# Side-chain swaps in a minibinder against a bacterial S1 motif domain-containing protein

Target sequence, from a bacterial S1 motif domain-containing protein: MKIDPEKIKDVIGKGGATIRQITEESGATVDIENDGKVTIAAVDKAQADMAKRMIEDLTAEPEIGRIYDGVVARVLDFGAFVTFMPGKDGLVHISQLQDQRVEKTSDVVSEGDQVRVKLLEIDRQGKVRLTMKPSELGE

Starting minibinder, 66 residues long: MSERARRRIIRAVERVFEEARRNGAQILPIEFVPSERSPDILFMETALLYPDGGIKRTYIPFRLSA

The site on the target combined a helical face, carrying Ile19, Arg20, Thr23, Glu24 and Glu25, with an exposed strand running from Thr29 to Glu33. The binder's third strand paired with that strand through backbone hydrogen bonds, while its first two strands and the loop between them faced the helix. Below, target residues are labelled as such, and all others belong to the binder.

All structures and binding changes here were predicted by computation, and none was confirmed by measurement. Each candidate was made from the running best, initially the starting design, and compared with it.

## Phe43 to His

Given the swap of Phe43 to His, the binder was predicted to bind better. On the second strand, phenylalanine had rested against target Arg20 and Glu24. Histidine kept those contacts and added a hydrogen bond to the glutamate, suggesting that a polar ring suited this charged surface. The candidate became the running best.

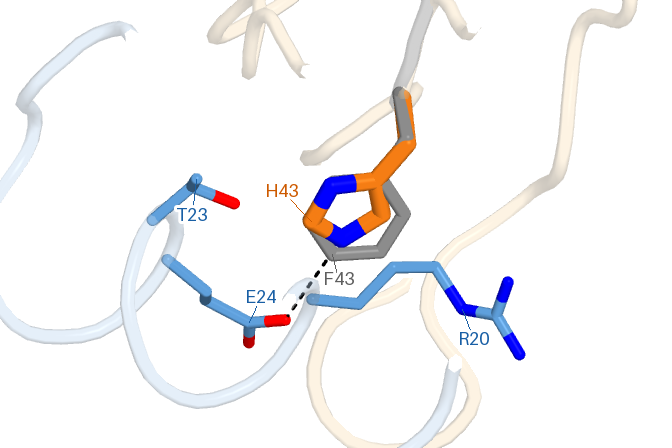
Phe43 to His, with the old side chain in gray, the new one in orange, and target Arg20, Thr23 and Glu24 in blue. Throughout, dashed lines are the polar contacts of just the one model drawn; a bond that most other predictions lack is treated as absent in the text.

## Glu45 to Thr

For the Glu45 to Thr variant, predicted binding weakened. Glu45, also on the second strand, had formed a salt bridge with target Arg20. Threonine, shorter and uncharged, made no lasting contact with the target, so the missing bridge probably explained the loss. Glu45 stayed.

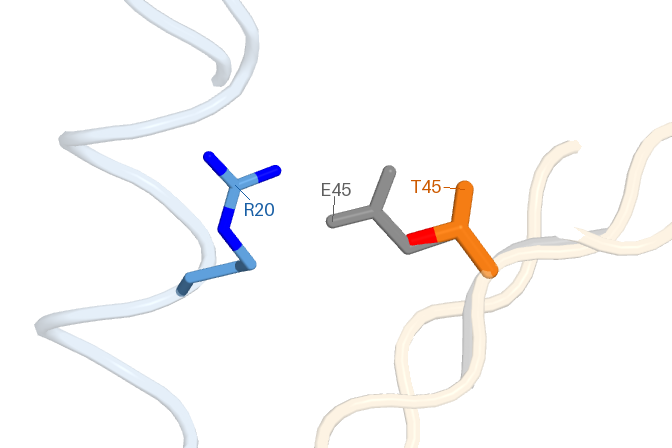
Glu45 to Thr, shown with target Arg20.

## Lys56 to Trp

Against the running best, Lys56 to Trp sharply lowered computed affinity. This third-strand lysine had lain across target Asp31 and Glu33, forming a salt bridge with the aspartate. Tryptophan touched both but could not pair with their charge. Nearby, the backbones of Gly53 and Ile55 lost hydrogen bonds to target Asn34, and Thr58 lost its packing against target Asp31. The swap was dropped.

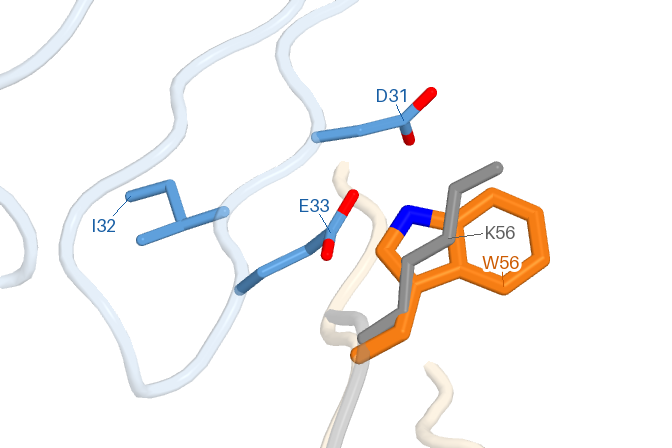
Lys56 to Trp beside target Asp31, Ile32 and Glu33.

## Ile60 to Arg

In this binder, Ile60 to Arg boosted predicted binding. Both side chains leaned from the third strand onto target Thr29, and the new contact appeared next door, where Tyr59 reached target Ile12. Arginine may have suited the polar surroundings better, though it formed no salt bridge with the target. It joined His43 in the running best.

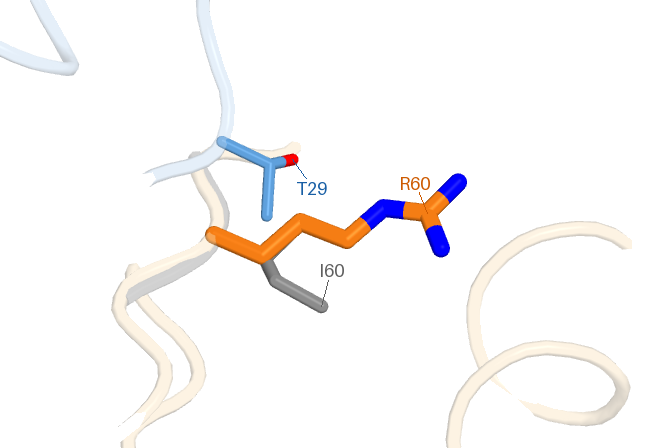
Ile60 to Arg beside target Thr29.

## Glu45 to Asp

With Glu45 changed to Asp, the binder was expected to bind far worse. The salt bridge to target Arg20 gave way to a complex that could not be modelled reliably. Aspartate keeps the charge but is a carbon shorter, so reach may have mattered, although there were no trustworthy contacts to check. The candidate was set aside.

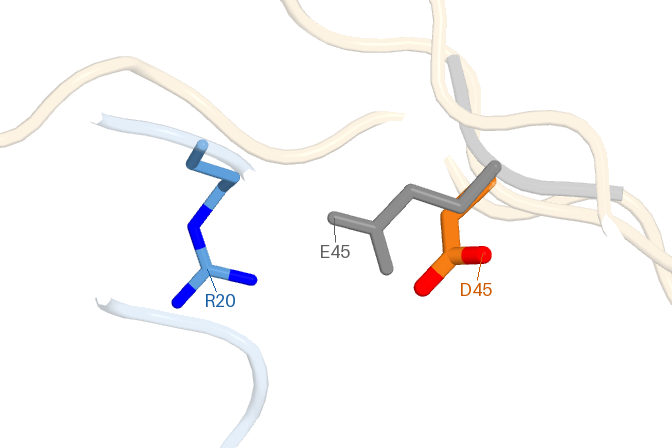
Glu45 to Asp, overlaid on the earlier design's pose, with target Arg20.

## Lys56 to Phe

For the Lys56 to Phe variant, modelled binding strength fell steeply. In the current running best, lysine touched target Asp31 and Glu33 without a defined salt bridge, and phenylalanine touched them too. The contacts alone therefore did not explain the drop. Together with the tryptophan result, it suggested that this acidic patch preferred a flexible, positive side chain to an aromatic one. Lys56 stayed.

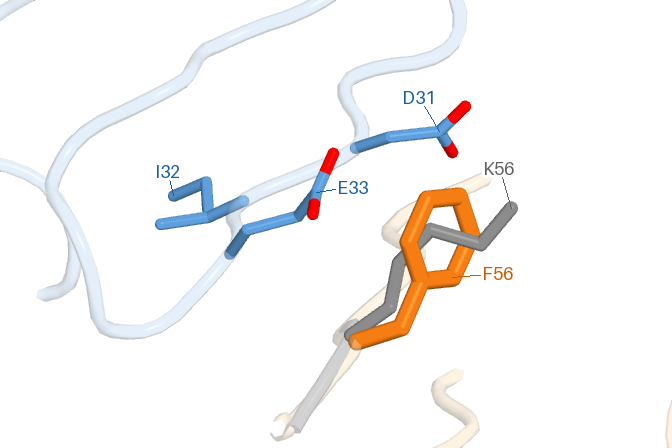
Lys56 to Phe with target Asp31, Ile32 and Glu33.

## Arg37 to Asn

With the running best as the baseline, Arg37 to Asn left predicted affinity about level. The loop arginine's salt bridge to target Glu25 disappeared, and asparagine only grazed target Glu24. Salt bridges on loops can be worth little, since water competes for the charges and pairing restricts motion. The swap was not kept.

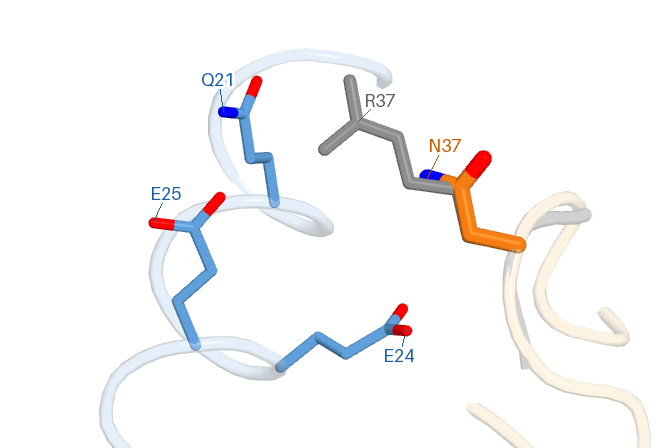
Arg37 to Asn with target Gln21, Glu24 and Glu25.

## Tyr59 to Asn

Here, Tyr59 to Asn greatly reduced computed binding. From the third strand, tyrosine had nestled against target Ile12, Ile19 and Ile32. Asparagine kept the backbone bond to target Val30 and the contact with target Ile19, and it hydrogen-bonded to target Thr23, but it lost the other isoleucines. A new polar bond apparently could not replace a ring covering this hydrophobic patch. Tyr59 was retained.

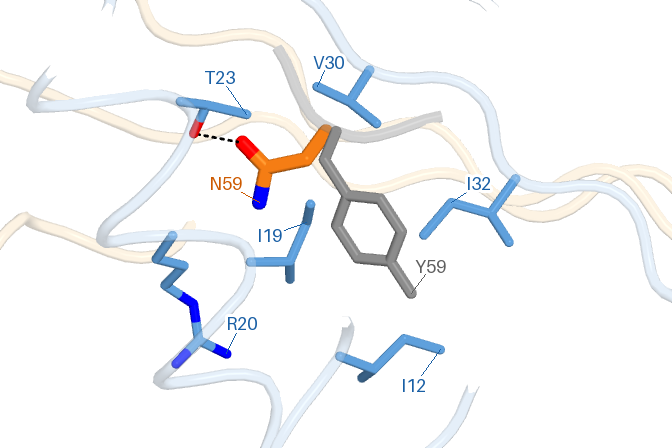
Tyr59 to Asn among target Ile12, Ile19, Thr23, Val30 and Ile32.

## Pro29 to Ser and Ser38 to Asn

Given both Pro29 to Ser and Ser38 to Asn, the binder was predicted to bind better. Position 29, on the first strand, had no stable target contact before or after, and loop position 38 only brushed target Glu24 either way. Gly53 lost its hydrogen bond to target Asn34, and Ile55 lost its packing there. These contacts did not explain the gain. Removing a proline can regularize a strand, but neither swap was tested alone. Both entered the running best.

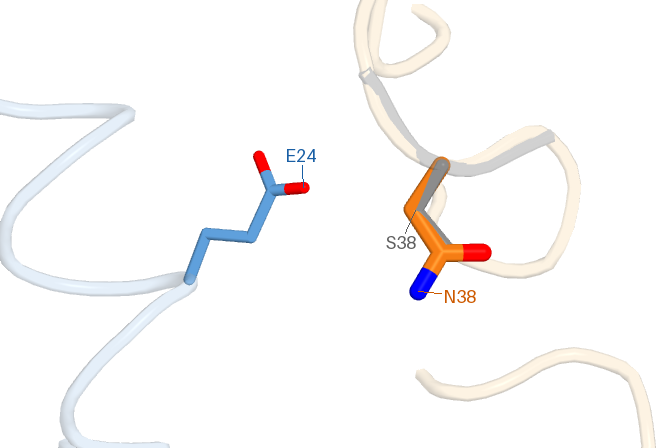
Ser38 to Asn near target Glu24.

## Arg57 to Gln

For the Arg57 to Gln variant, predicted binding strength held about steady. This third-strand position bonded to target Ile32 backbone to backbone, which glutamine did equally well. Tyr59 lost contact with that isoleucine at no evident cost. The running best was unchanged.

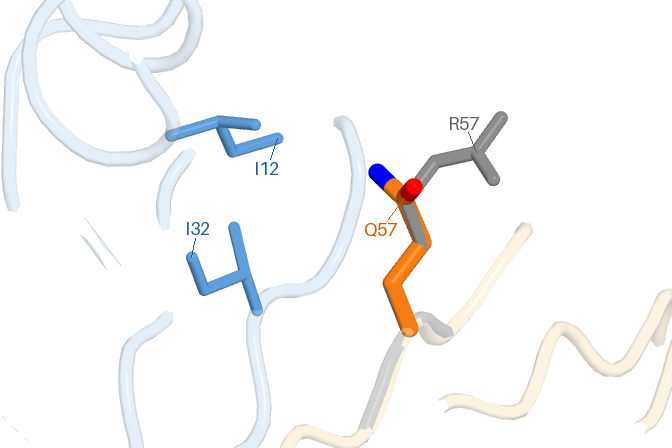
Arg57 to Gln with target Ile12 and Ile32.

## His43 to Met and Arg57 to Asn

Relative to the running best, His43 to Met with Arg57 to Asn lowered modelled affinity. His43 by now rested only on target Arg20, without its earlier hydrogen bond. Methionine touched target Arg20 and Thr23, Asn57 preserved the backbone bond to target Ile32, and Arg37 gained contact with target Gln21. However, Tyr59 came away from target Ile12 and Ile32. That may have outweighed the gains, though neither swap could be singled out. Both were dropped.

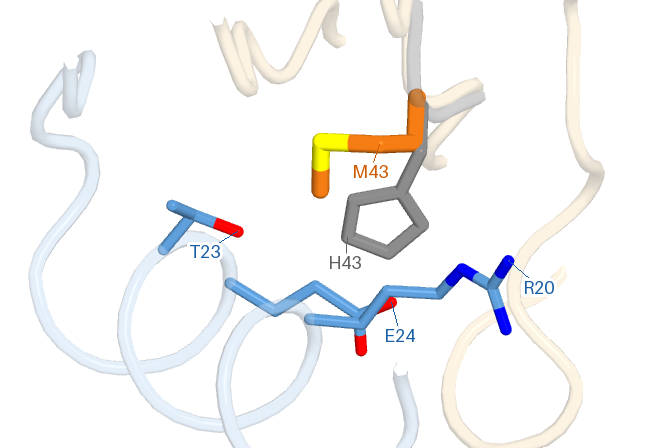
His43 to Met with target Arg20, Thr23 and Glu24.

## Ser35 to Ala and Thr58 to Ala

In this binder, Ser35 to Ala with Thr58 to Ala reduced predicted binding. The loop serine had hydrogen-bonded to target Glu24, and the third-strand threonine to target Asp31. The alanines, lacking hydroxyls, scarcely reached the target. Pro61 also lost contact with target Gly27, while Lys56 regained its salt bridge to target Asp31. The missing hydrogen bonds were a plausible cause, but their separate worth was unknown. Neither swap was kept.

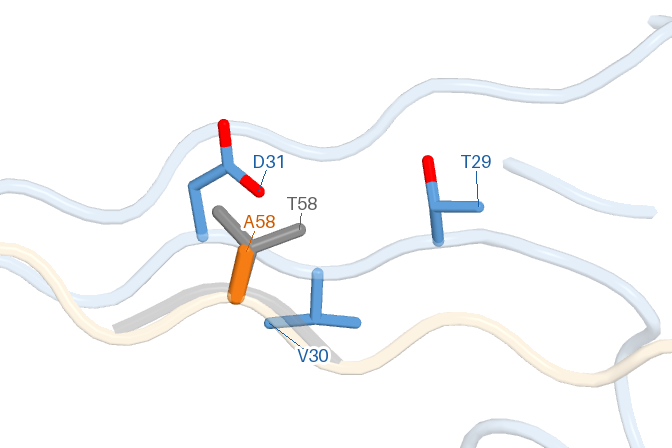
Thr58 to Ala beside target Thr29, Val30 and Asp31.

## Glu45 to Lys

With Glu45 swapped to Lys, the binder was expected to bind much more weakly. No dependable arrangement of the complex emerged. Lysine put a positive charge where glutamate had paired with target Arg20, so repulsion may have compounded the loss of the bridge. Glu45 again stayed.

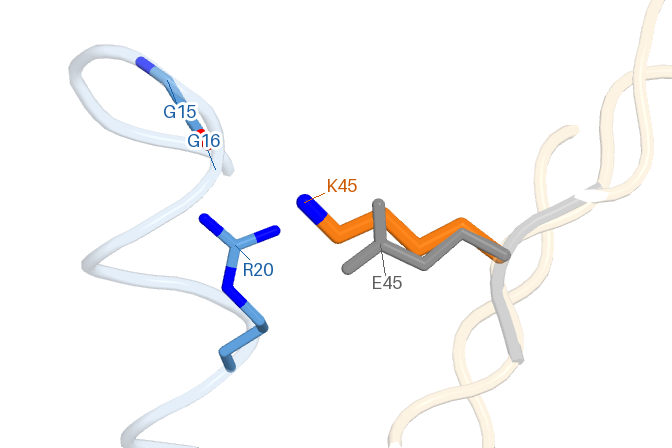
Glu45 to Lys, overlaid on the earlier design's pose, with target Gly15, Gly16 and Arg20.

## Ser35 to Tyr

For the Ser35 to Tyr variant, computed binding strength shrank markedly. Tyrosine spread over target Arg20, Gln21 and Glu24 but gave up serine's hydrogen bond to the glutamate. Further away, Ile55 lost a hydrogen bond to target Asn34, and Tyr59 left target Ile12 and Ile32. The bulky ring seemed to have unsettled the third strand, and the swap was discarded.

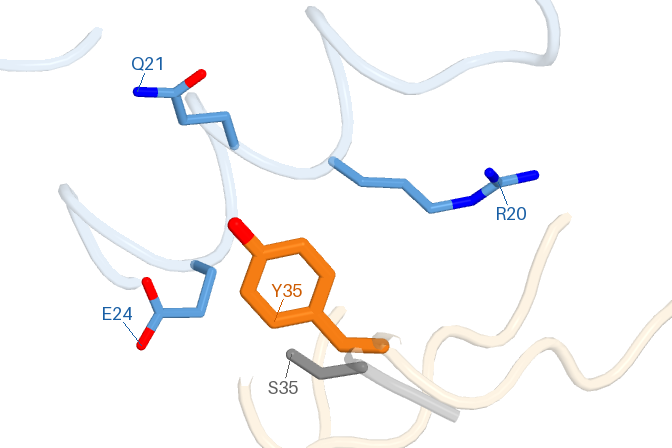
Ser35 to Tyr with target Arg20, Gln21 and Glu24.

## Pro61 to Ala

Compared with the running best, Pro61 to Ala kept predicted affinity near baseline. Proline, late in the third strand, had sat against target Thr23 and Gly27. Alanine retained only the threonine contact, which apparently sufficed. The running best kept Pro61.

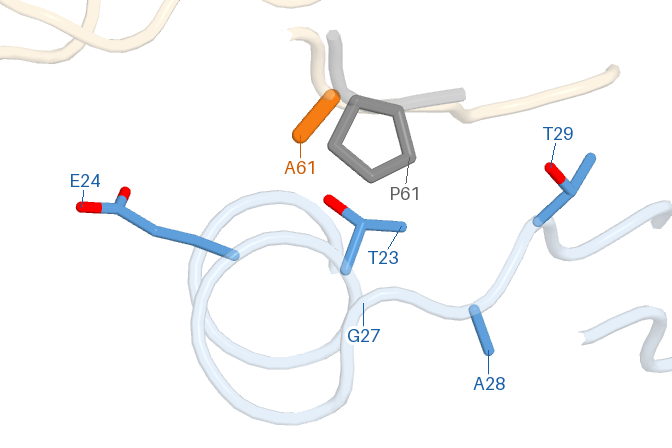
Pro61 to Ala with target Thr23, Gly27 and Ala28.

## Arg37 to His and Pro61 to Asp

Together, Arg37 to His and Pro61 to Asp strongly reduced modelled binding. His37 lost the salt bridge to target Glu25 and found no steady partner. Asp61 gave up target Gly27 but hydrogen-bonded to target Thr23 and the backbone of target Glu24. Since both positions had tolerated other swaps, placing a negative charge near the helix's glutamates was a reasonable suspect, though it was never isolated. The pair was dropped.

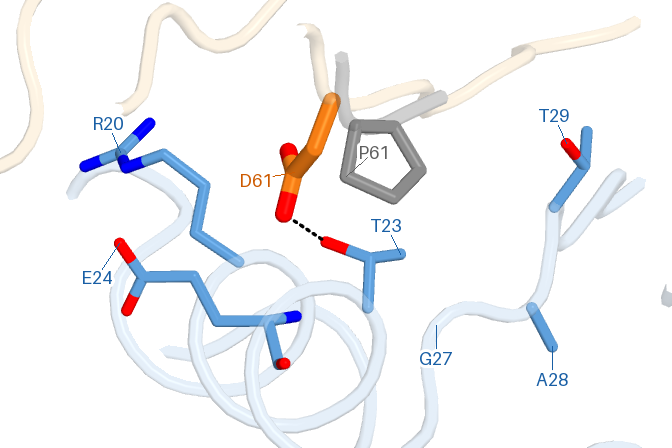
Pro61 to Asp with target Thr23, Glu24 and Gly27.

## Lys56 to Arg and Tyr59 to Phe

Given Lys56 to Arg and Tyr59 to Phe, the binder was predicted to bind about as well as before. Arginine formed a salt bridge with target Asp31 and still touched target Glu33, while Ile55 regained its packing against target Asn34. Phenylalanine reproduced tyrosine's contacts with target Ile12, Ile19, Ile32 and Val30. Keeping the charge and the ring seemed sufficient, although opposing effects could have cancelled. The running best stood.

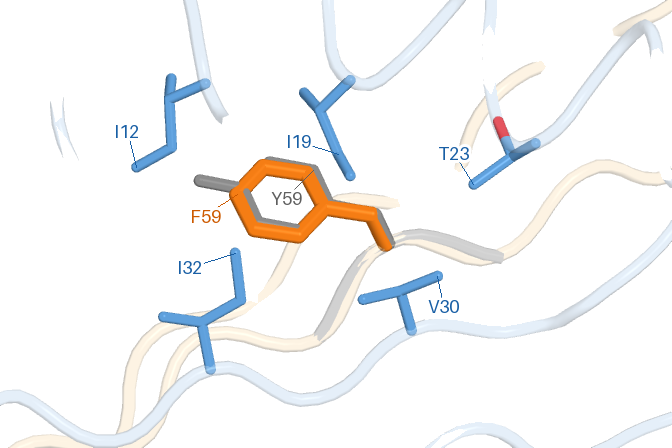
Tyr59 to Phe among target Ile12, Ile19, Val30 and Ile32.

## Ser35 to Met

For the Ser35 to Met variant, predicted binding weakened greatly. Methionine lay against target Arg20 and Glu24 without serine's hydrogen bond. Asn38 picked up a bond to that glutamate, but Ile55 lost one to target Asn34, and Tyr59 parted from target Ile32. As with tyrosine, extra bulk here appeared to disturb the rest of the interface. Ser35 stayed.

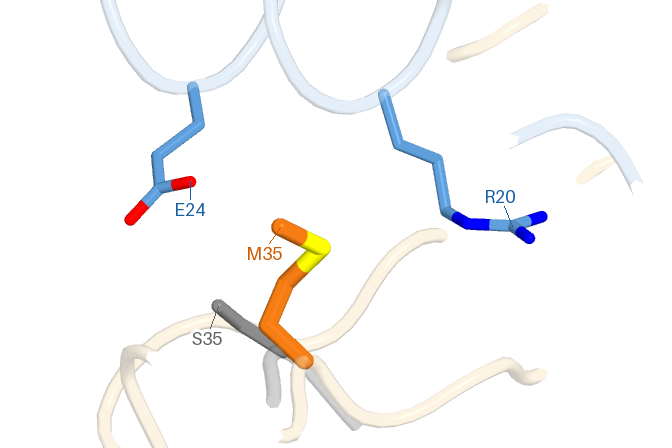
Ser35 to Met with target Arg20 and Glu24.

## Arg57 to Glu

Against the running best, Arg57 to Glu left computed affinity essentially unchanged. The backbone bond to target Ile32 survived the charge reversal, supporting the view that this position worked mainly through its main chain. The swap was not adopted.

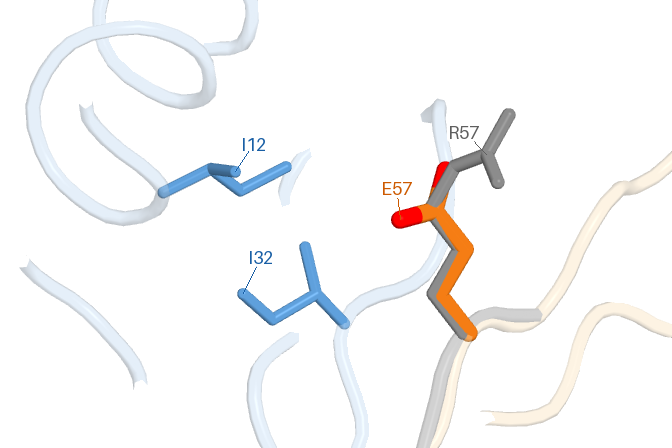
Arg57 to Glu with target Ile12 and Ile32.

## The resulting design

The overall best sequence: MSERARRRIIRAVERVFEEARRNGAQILSIEFVPSERNPDILHMETALLYPDGGIKRTYRPFRLSA

It carried Pro29 to Ser, Ser38 to Asn, Phe43 to His and Ile60 to Arg. It was predicted to bind far better than the starting design, and its interface was modelled with confidence.

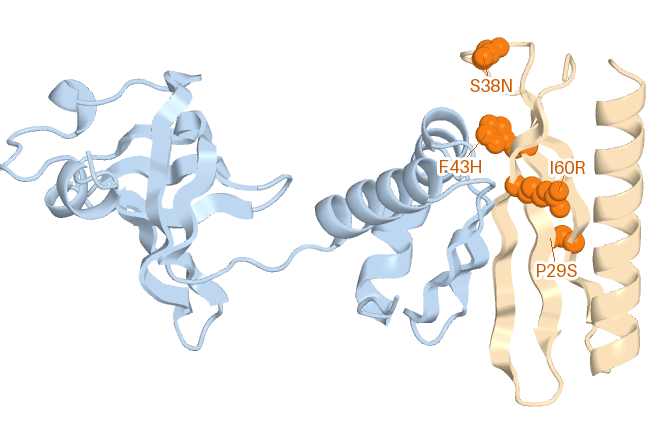
The whole final complex, with the target in pale blue, the binder in pale orange, and side chains that differ from the start as orange spheres.

## What this target wants from a binder

The predictions favored a binder strand paired along target Val30, Ile32 and Asn34, with an aromatic ring at position 59 covering target Ile12, Ile19 and Ile32, and a positive side chain at 56 beside target Asp31 and Glu33. Facing the helix, they favored glutamate specifically at 45, paired with target Arg20, and a small serine at 35, bonded to target Glu24. Thr58 may also have helped through its bond to target Asp31. Histidine was preferred to phenylalanine at 43 and arginine to isoleucine at 60, while Ser29 and Asn38 helped as a pair for unclear reasons.

Position 57 tolerated glutamine or glutamate, 37 tolerated asparagine, and 61 tolerated alanine. The predictions disfavored bulk at 35, aromatics at 56, a small polar residue at 59, a shorter or positive residue at 45, and possibly an acid at 61. Added local contacts tended not to pay off when the ring at 59 lost part of its hydrophobic patch.